# Shaping an antibody against a DUF2087 domain-containing protein

The surface that this antibody covers is mostly helical, with acidic side chains set among small hydrophobic patches and a tyrosine ring. It belongs to a DUF2087 domain-containing protein from Microbacteriaceae, and the binder is an Fv, a pair of heavy and light variable domains.

Target sequence: MSKFRPRDEYEALVYVIEFLARRHPAIDEDVIVGIVAEELERTSSVTVRSYIPELVERNTRRRLRDSVTPTAH

Starting design: VH: QVQLVQSGGGLVQPGGSLRVSCAASGFIIALYWLDWVRQAPGKGFEWVGRSVPKSGSTTTEYAASVRGRFTISRHTSEDLLYLELNTVKTEDTAVYFCARIRLGLGPGLELRNYLEIWGQGTMVTVSS VL: DIQMTQSPSSVSASVGDRVIITCRASQGISSYLAWYQQKPGRAPRLLIYDASSLQSGVPSRFSGRGSGTEFTLTINSLQPEDFATYYCQQYYSNSYTFGGGTKVEIK

A model of the two together, with the target as the first chain:
């Protein structure tokens, strides 16, 4: 187990949150933060963590997009 | 293991104050939406308030029945959530639960929130 | 705003029985409904979300059905650990609300 897992990953995800907030100015940042948290937790069983920020960003973007643009397109 | 462990509570006189605490284990509260709900003896659940993380701070919301009397706060580095009950009334007698929110997003980014993880509850009794 | 009405308010049942609990919403809530189990003195437990999705770790004897205004929770073969009070919750609105509860008691 990493010696400082949750705090380290939180700090790494700050940039993800800022990036997503800039790209989605119509979405409240607190919603983005909440979705990021949920997607981070979905990765809790993943052993290799180097790509977690990219995965969380991608999954967060997908959820936001699906909510704005329903699948009927 | 992801859980919420509560402490505090007890007996308080009408008009008095009390603080209840909620400790997160297995996750960082800094990123999560957290609610307080309460259950009066023999009754169902009533939403009390919400703590929402923001960049560098938090935003709070309160049910009308407690607004101006209750305060929700965090000790984020310790993963603690607090509910301060002030100017309490006998109708505030209840078991108070903290809960972690799952954000369900509906069409148009509508919030569809449900309570994924609950604390065990803390009894607050307001009596003379 | 959205009122949730549960029925029955209580039911007496034996181990092995099939128990059905109904929740009605005062307006359409699509499938934004959760079911919780609460035992005396314990934290409520999420059983079902989105009307029919089983939460991880919840036994398959629990199932949920419905959409719109009428929803059911079914316990297919009641076990001793299932004696509890069950609550529905709508989250169609950010101002979520709960049903009044259904107490499942030993007969």
């Amino acid at each position: 187990m990493s010696k400082f897992r949750p705090r380290d990953e939180y700090e790494a995800l700050v940039y993800v949150i800022e990036f997503l907030a800039r790209r989605h100015p119509a979405i409240d940042e607190d919603v983005i933060v909440g979705i990021v948290a949920e997607e981070l937790e979905r990765t809790s069983s993943v052993t290799v963590r180097s790509y977690i920020p990219e995965l969380v960003e991608r999954n967060t973007r997908r959820r936001l997009r699906d909510s704005v643009t329903p699948t009927a397109h | 293991q992801v859980q919420l462990v509560q402490s505090g509570g007890g007996l308080v006189q009408p008009g008095g104050s009390l603080r209840v605490s909620c400790a997160a284990s297995g996750f960082i509260i800094a990123l999560y939406w957290l609610d307080w709900v309460r259950q009066a003896p023999g009754k169902g659940f009533e939403w009390v308030g919400r703590s929402v993380p923001k960049s560098g701070s938090t935003t709070t919301e309160y049910a009308a029945s407690v607004r101006g009397r209750f305060t929700i706060s965090r000790h984020t580095s310790e993963d603690l959530l607090y509910l301060e009950l002030n100017t309490v009334k006998t109708e505030d007698t209840a078991v108070y639960f903290c809960a972690r929110i799952r954000l369900g997003l509906g069409p148009g980014l509508e919030l569809r929130n449900y309570l994924e993880i609950w604390g065990q509850g803390t009894m607050v009794t307001v009596s003379s | 705003d959205i009122q949730m009405t549960q029925s029955p308010s209580s039911v007496s049942a034996s181990v092995g029985d099939r128990v059905i609990i109904t929740c009605r919403a005062s307006q359409g809530i699509s499938s934004y409904l959760a079911w919780y189990q609460q035992k005396p003195g314990r934290a409520p437990r999420l059983l079902i979300y989105d009307a029919s999705s089983l939460q991880s770790g919840v036994p398959s004897r629990f199932s949920g059905r419905g959409s719109g205004t009428e929803f059911t929770l079914t316990i297919n073969s009641l076990q001793p650990e299932d004696f509890a009070t069950y609550y529905c919750q709508q989250y169609y609105s950010n101002s979520y609300t709960f049903g009044g509860g259904t107490k499942v008691e030993i007969k």

Antibody residues carry the prefix H: (heavy) or L: (light), and target residues carry none. Numbering is sequential along each chain and follows no antibody scheme. All structures and effects on binding are computed, so they are plausible estimates rather than measurements.

## 1. H:A30V/H:L111F

The predicted change in binding for H:A30V/H:L111F is a decrease. In the starting design, H:Ala30 in CDR-H1 rests against Tyr10, and H:Leu111 in CDR-H3 grazes Val31. Both replacements add bulk, but the variant cannot be placed reliably on the target, so contacts do not explain the loss. The starting design stays.

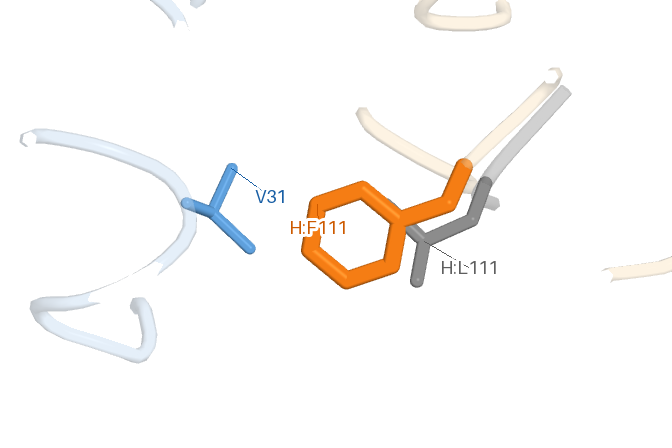
H:L111F near Val31, with the variant laid onto the earlier pose; the old side chain is gray, the new one orange and the target blue. Here and below, any dashes link polar atoms that lie close in one sampled model; a bond that most other predictions lack is treated as absent in the text.

## 2. H:V52K

The binder bearing H:V52K is predicted to stick to the target better than the starting design. H:Val52 in CDR-H2 lies against Asp30 but cannot complement its charge. Lysine keeps the contact and adds a salt bridge, the likely source of the gain. Elsewhere, H:Leu31 reaches Leu13 and the H:Thr76 backbone hydrogen-bonds to Arg7, while H:Arg102 loses its packing against Glu38. The mutation is carried forward.

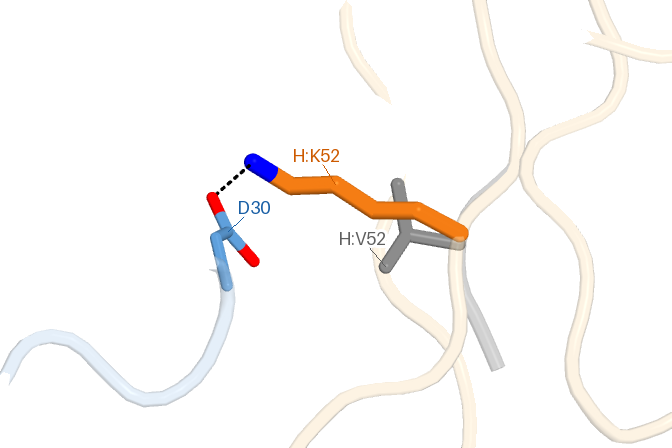
H:V52K beside Asp30, with the old binder laid onto the new pose.

## 3. H:S55V

With H:S55V in place, the binder is predicted to underperform the best design so far. H:Ser55 in CDR-H2 hydrogen-bonds to Glu29 through both backbone and hydroxyl. Valine keeps the backbone bond and meets Ile17 and Glu18, but has no hydroxyl, and H:Pro53 leaves Val33. The new packing apparently does not repay these losses, and serine stays.

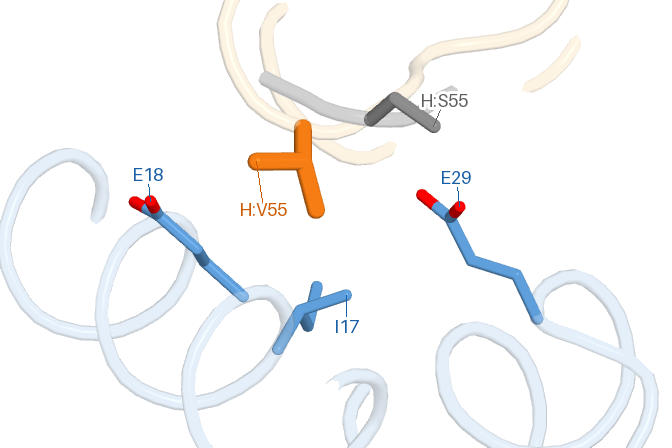
H:S55V with Ile17, Glu18 and Glu29.

## 4. H:G56V/H:L111F

Given H:G56V/H:L111F, the binder is expected to bind far worse. H:Gly56 in CDR-H2 skims Glu18 and Glu29, while H:Leu111 now sits against Asp30 and Val31. The variant has no dependable pose. Valine could strain a turn that needs glycine, or phenylalanine could crowd the interface, but both ideas are conjecture. Neither mutation is kept.

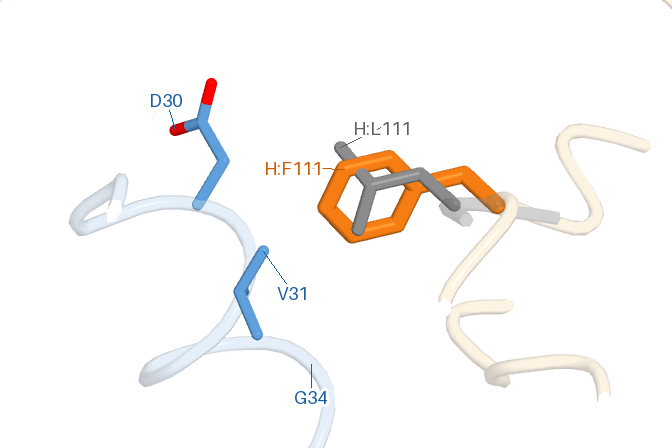
H:L111F with Asp30, Val31 and Gly34.

## 5. H:I28D/H:L31V

The binder bearing H:I28D/H:L31V is modelled to engage the target about as tightly as the best design so far. In CDR-H1, H:Ile28 contacts Arg7 and Tyr10, whereas aspartate finds no steady partner. H:Leu31 covers Tyr10, Leu13 and Val14, whereas valine meets Val33 and Ala37 in a shifted pose. New hydrogen bonds from H:Tyr32 and H:Trp33 may offset contacts lost in CDR-H2. The pair is not adopted.

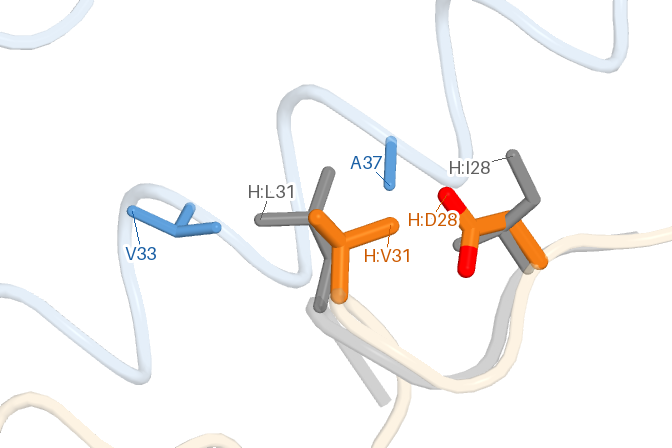
H:I28D/H:L31V with Val33 and Ala37, the old binder laid onto the new pose.

## 6. H:I28W/H:G56Y

For H:I28W/H:G56Y, computed binding decreases. Tryptophan keeps isoleucine's partners and extends to Arg5 and Pro6, while H:Tyr56 makes no lasting contact where glycine brushed the target. The hydrogen bonds from the H:Ser55 hydroxyl to Glu29 and from H:Thr76 to Arg7 disappear. Broader packing at one spot need not improve the whole interface, and both mutations are dropped.

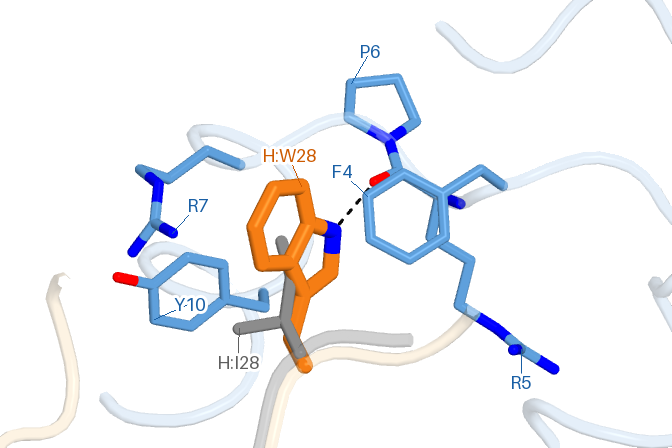
H:I28W with Phe4, Arg5, Pro6, Arg7 and Tyr10.

## 7. H:F27Y/H:L105A

The binder bearing H:F27Y/H:L105A is predicted to stick less well than the best design so far. In CDR-H1, tyrosine firms up a glancing contact with Tyr10. In CDR-H3, H:Leu105 spans Val31 and Ile35; alanine keeps Ile35 and gains a backbone hydrogen bond to Glu38, but loses Val31. Uncovering this hydrophobic patch is a plausible cost, though the mutations are not tested apart. Neither is retained.

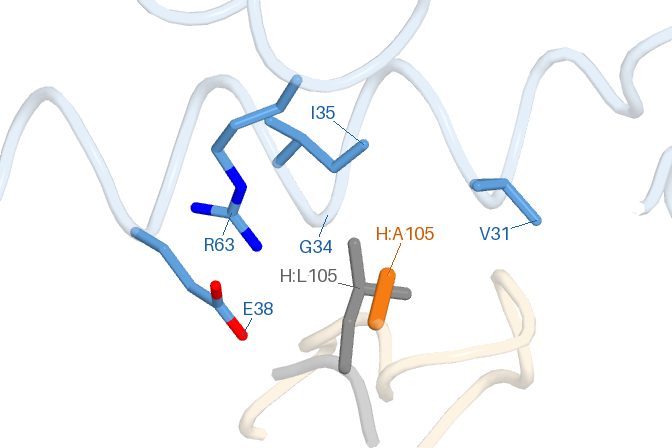
H:L105A with Val31, Gly34, Ile35, Glu38 and Arg63.

## 8. H:I28T/H:K52T

With H:I28T/H:K52T in place, predicted binding falls below that of the best design so far. H:Thr28 holds Tyr10 but gives up Arg7. H:Thr52, short and uncharged, hardly reaches Asp30. Design 2 makes the lost salt bridge the likelier cause, and the pair is set aside.

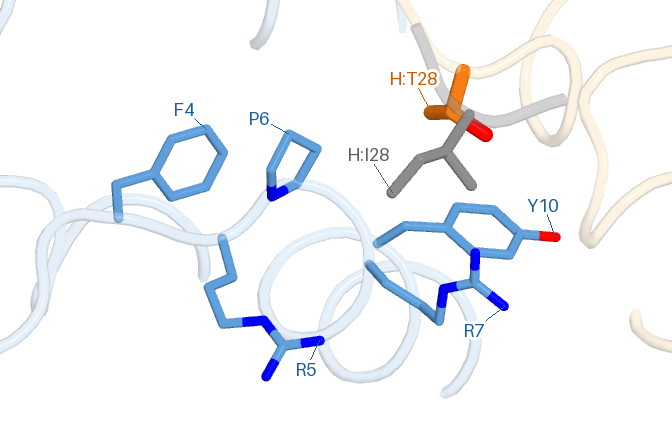
H:I28T with Phe4, Arg5, Pro6, Arg7 and Tyr10.

## 9. H:P53L/H:L103I

Given H:P53L/H:L103I, the binder is expected to bind better. In CDR-H2, H:Pro53 touches Val33, whereas leucine reaches Val14. In CDR-H3, H:Leu103 lies over Val33 and Gly34, and isoleucine keeps only Gly34. The H:Ser55 hydroxyl also loses Glu29, so the contacts alone do not explain the gain. Replacing proline may let the loop settle more comfortably. Both mutations are carried forward.

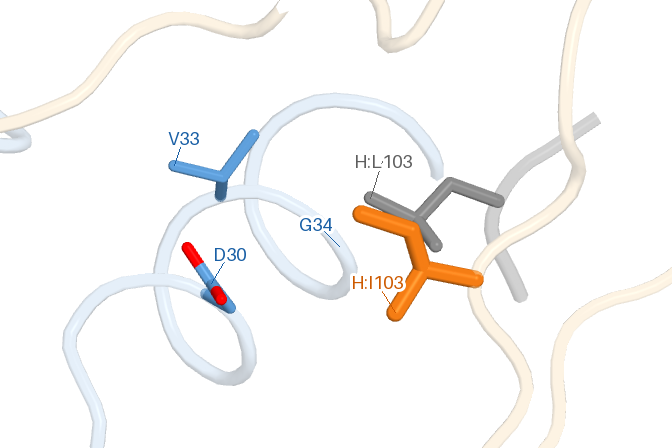
H:L103I with Asp30, Val33 and Gly34.

## 10. H:I28R

The binder bearing H:I28R is computed to engage the target about as tightly as the best design so far. Arginine loses Arg7 but still leans on Tyr10, and H:Leu31 picks up Val14. Position H:28 seems to tolerate a very different side chain without profiting from it. Isoleucine stays.

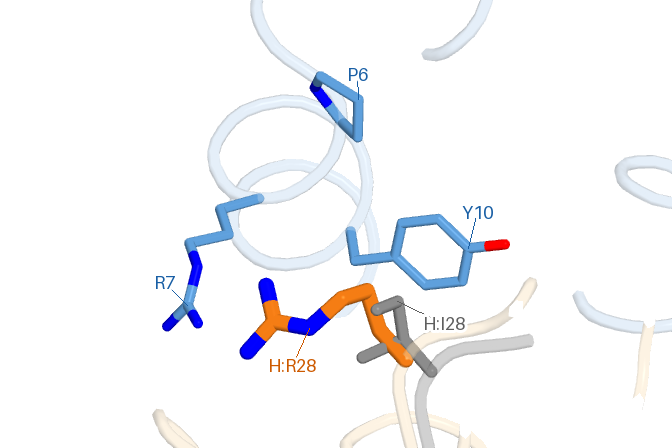
H:I28R with Pro6, Arg7 and Tyr10.

## 11. H:A30G/H:I103L

The predicted change in binding for H:A30G/H:I103L is an increase. H:Ala30 by now only grazes Val14, and glycine only grazes Tyr10. The restored H:Leu103 covers Gly34, as isoleucine did. Elsewhere, H:Ile28 leaves Arg7, and H:Glu116 no longer sits close to the like-charged Glu41. Less repulsion or a more pliable CDR-H1 might help, but neither mutation can be credited alone. Both are carried forward.

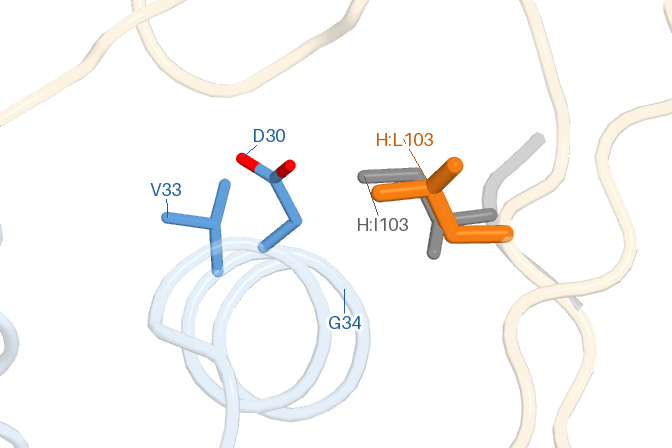
H:I103L with Asp30, Val33 and Gly34.

## 12. H:I28R/H:L111Y

The binder bearing H:I28R/H:L111Y is predicted to hold the target less well than the best design so far. Arginine loses isoleucine's contact with Tyr10, while H:Tyr111 keeps Asp30 and Val31 and adds Asp28. Since H:I28R is neutral in design 10, suspicion falls on the aromatic ring, although the background has since changed. Neither mutation is kept.

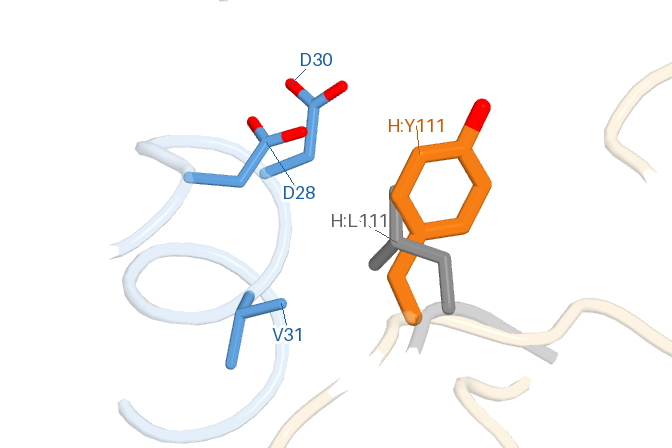
H:L111Y with Asp28, Asp30 and Val31.

## 13. H:L53F/H:L111Y

With H:L53F/H:L111Y in place, the binder is predicted to fall far short of the best design so far. H:Leu53 now hovers lightly over a patch that includes Val14, Ile17 and Val33, and phenylalanine presses onto these residues. H:Tyr111 adds a hydrogen bond to Asp28. However, H:Gly56 loses its backbone bond to Glu18 and H:Leu109 leaves Val31, suggesting that the rings displace their neighbours. Both leucines stay.

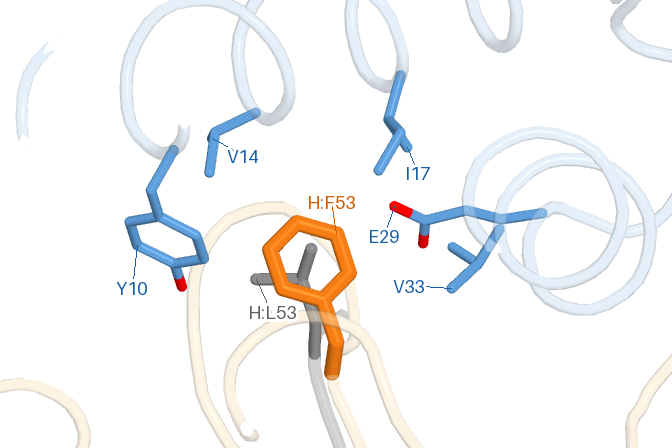
H:L53F with Tyr10, Val14, Ile17, Glu29 and Val33.

## 14. H:I28R/H:S55V

Given H:I28R/H:S55V, the binder is expected to bind far worse. Arginine keeps Tyr10 and forms a salt bridge with Asp8, but comes close to the positive Arg7. Valine retains the backbone bond to Glu29 while setting a nonpolar group against that acid. H:Tyr32 loses Ala37 and Glu41, and H:Gly56 loses Glu18. Design 3 suggests that valine bears part of the cost. The pair is discarded.

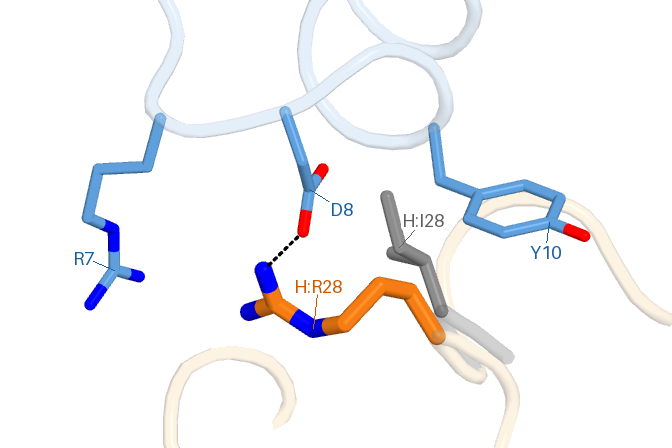
H:I28R with Arg7, Asp8 and Tyr10, the old binder laid onto the new pose.

## 15. H:I28T/L:S52R

The binder bearing H:I28T/L:S52R is modelled to engage the target less tightly than the best design so far. The smaller, more polar threonine lets go of Tyr10. In CDR-L2, neither serine nor arginine makes steady contact. Lost Tyr10 packing may matter, but design 5 tolerates that loss in a shifted pose, so the cause is uncertain. Neither mutation is adopted.

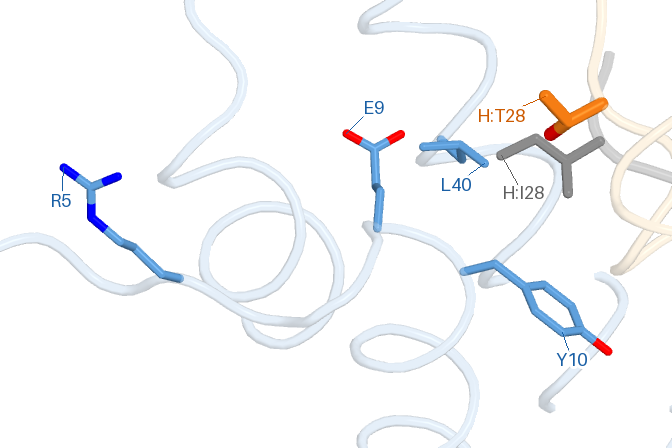
H:I28T with Arg5, Glu9, Tyr10 and Leu40.

## 16. H:S55V/H:L111Y

For H:S55V/H:L111Y, computed binding drops sharply. Beforehand, the H:Ser55 backbone bonds to Glu29 and H:Leu111 rests on Asp30 and Val31. The variant yields no trustworthy pose for comparison, though the result agrees with the earlier designs containing either mutation. Both are dropped.

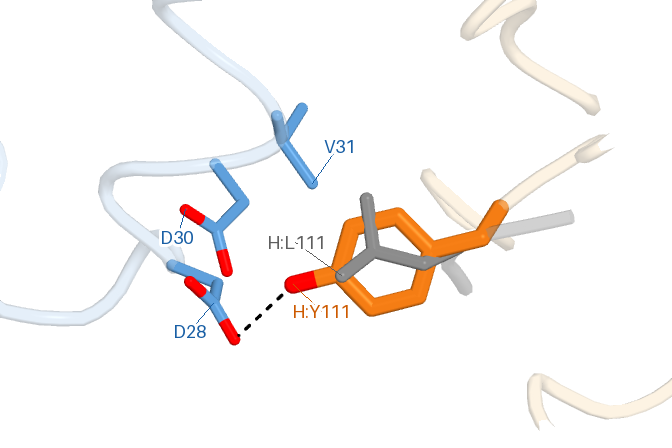
H:L111Y with Asp28, Asp30 and Val31.

## The resulting design and what the target wants

Design 11 is the best overall. It carries H:A30G/H:V52K/H:P53L, with H:Leu103 back as it began. It is predicted to bind far better than the starting design, with moderate confidence in the modelled interface.

Final design: VH: QVQLVQSGGGLVQPGGSLRVSCAASGFIIGLYWLDWVRQAPGKGFEWVGRSKLKSGSTTTEYAASVRGRFTISRHTSEDLLYLELNTVKTEDTAVYFCARIRLGLGPGLELRNYLEIWGQGTMVTVSS VL: DIQMTQSPSSVSASVGDRVIITCRASQGISSYLAWYQQKPGRAPRLLIYDASSLQSGVPSRFSGRGSGTEFTLTINSLQPEDFATYYCQQYYSNSYTFGGGTKVEIK

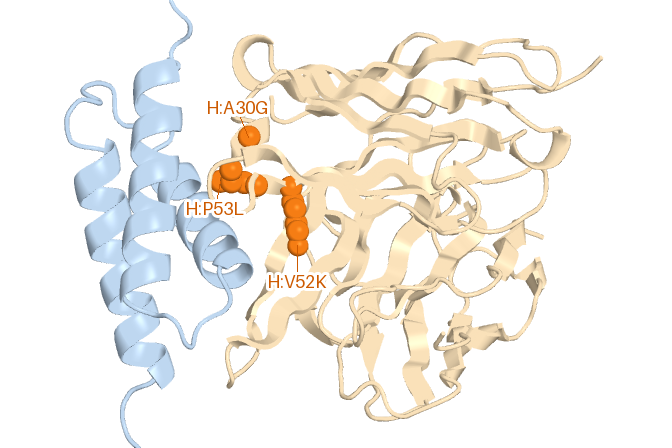
The final complex, with the target pale blue, the binder pale orange and side chains that differ from the start as orange spheres.

The predictions favor a heavy-chain interface that meets the target's acids with positive charge. H:Lys52 pairs with Asp30 and is the only gain traced to a single mutation. H:Lys54 pairs with Asp28 and Asp30, while H:Arg100 and H:Arg102 pair with Glu41, which also accepts a hydrogen bond from H:Tyr32.

Between the charges, the favored side chains are aliphatic: H:Leu31 on Tyr10 and Leu13, H:Leu103 on Gly34, H:Leu105 on Val31 and Ile35, H:Leu109 on Val31 and Ser67, and H:Leu111 on Asp30 and Val31. H:Ile28 touches Tyr10 but appears more replaceable. Small residues seem to suit H:55 and H:56, whose backbones bond to Glu29 and Glu18.

The predictions argue against valine at H:55. On the weaker evidence of paired mutations, they also disfavor aromatic rings at H:111 and H:53, bulk at H:56, and trimming H:Lys52 or H:Leu105. On this surface, a larger side chain often gains a local contact while predicted binding as a whole declines.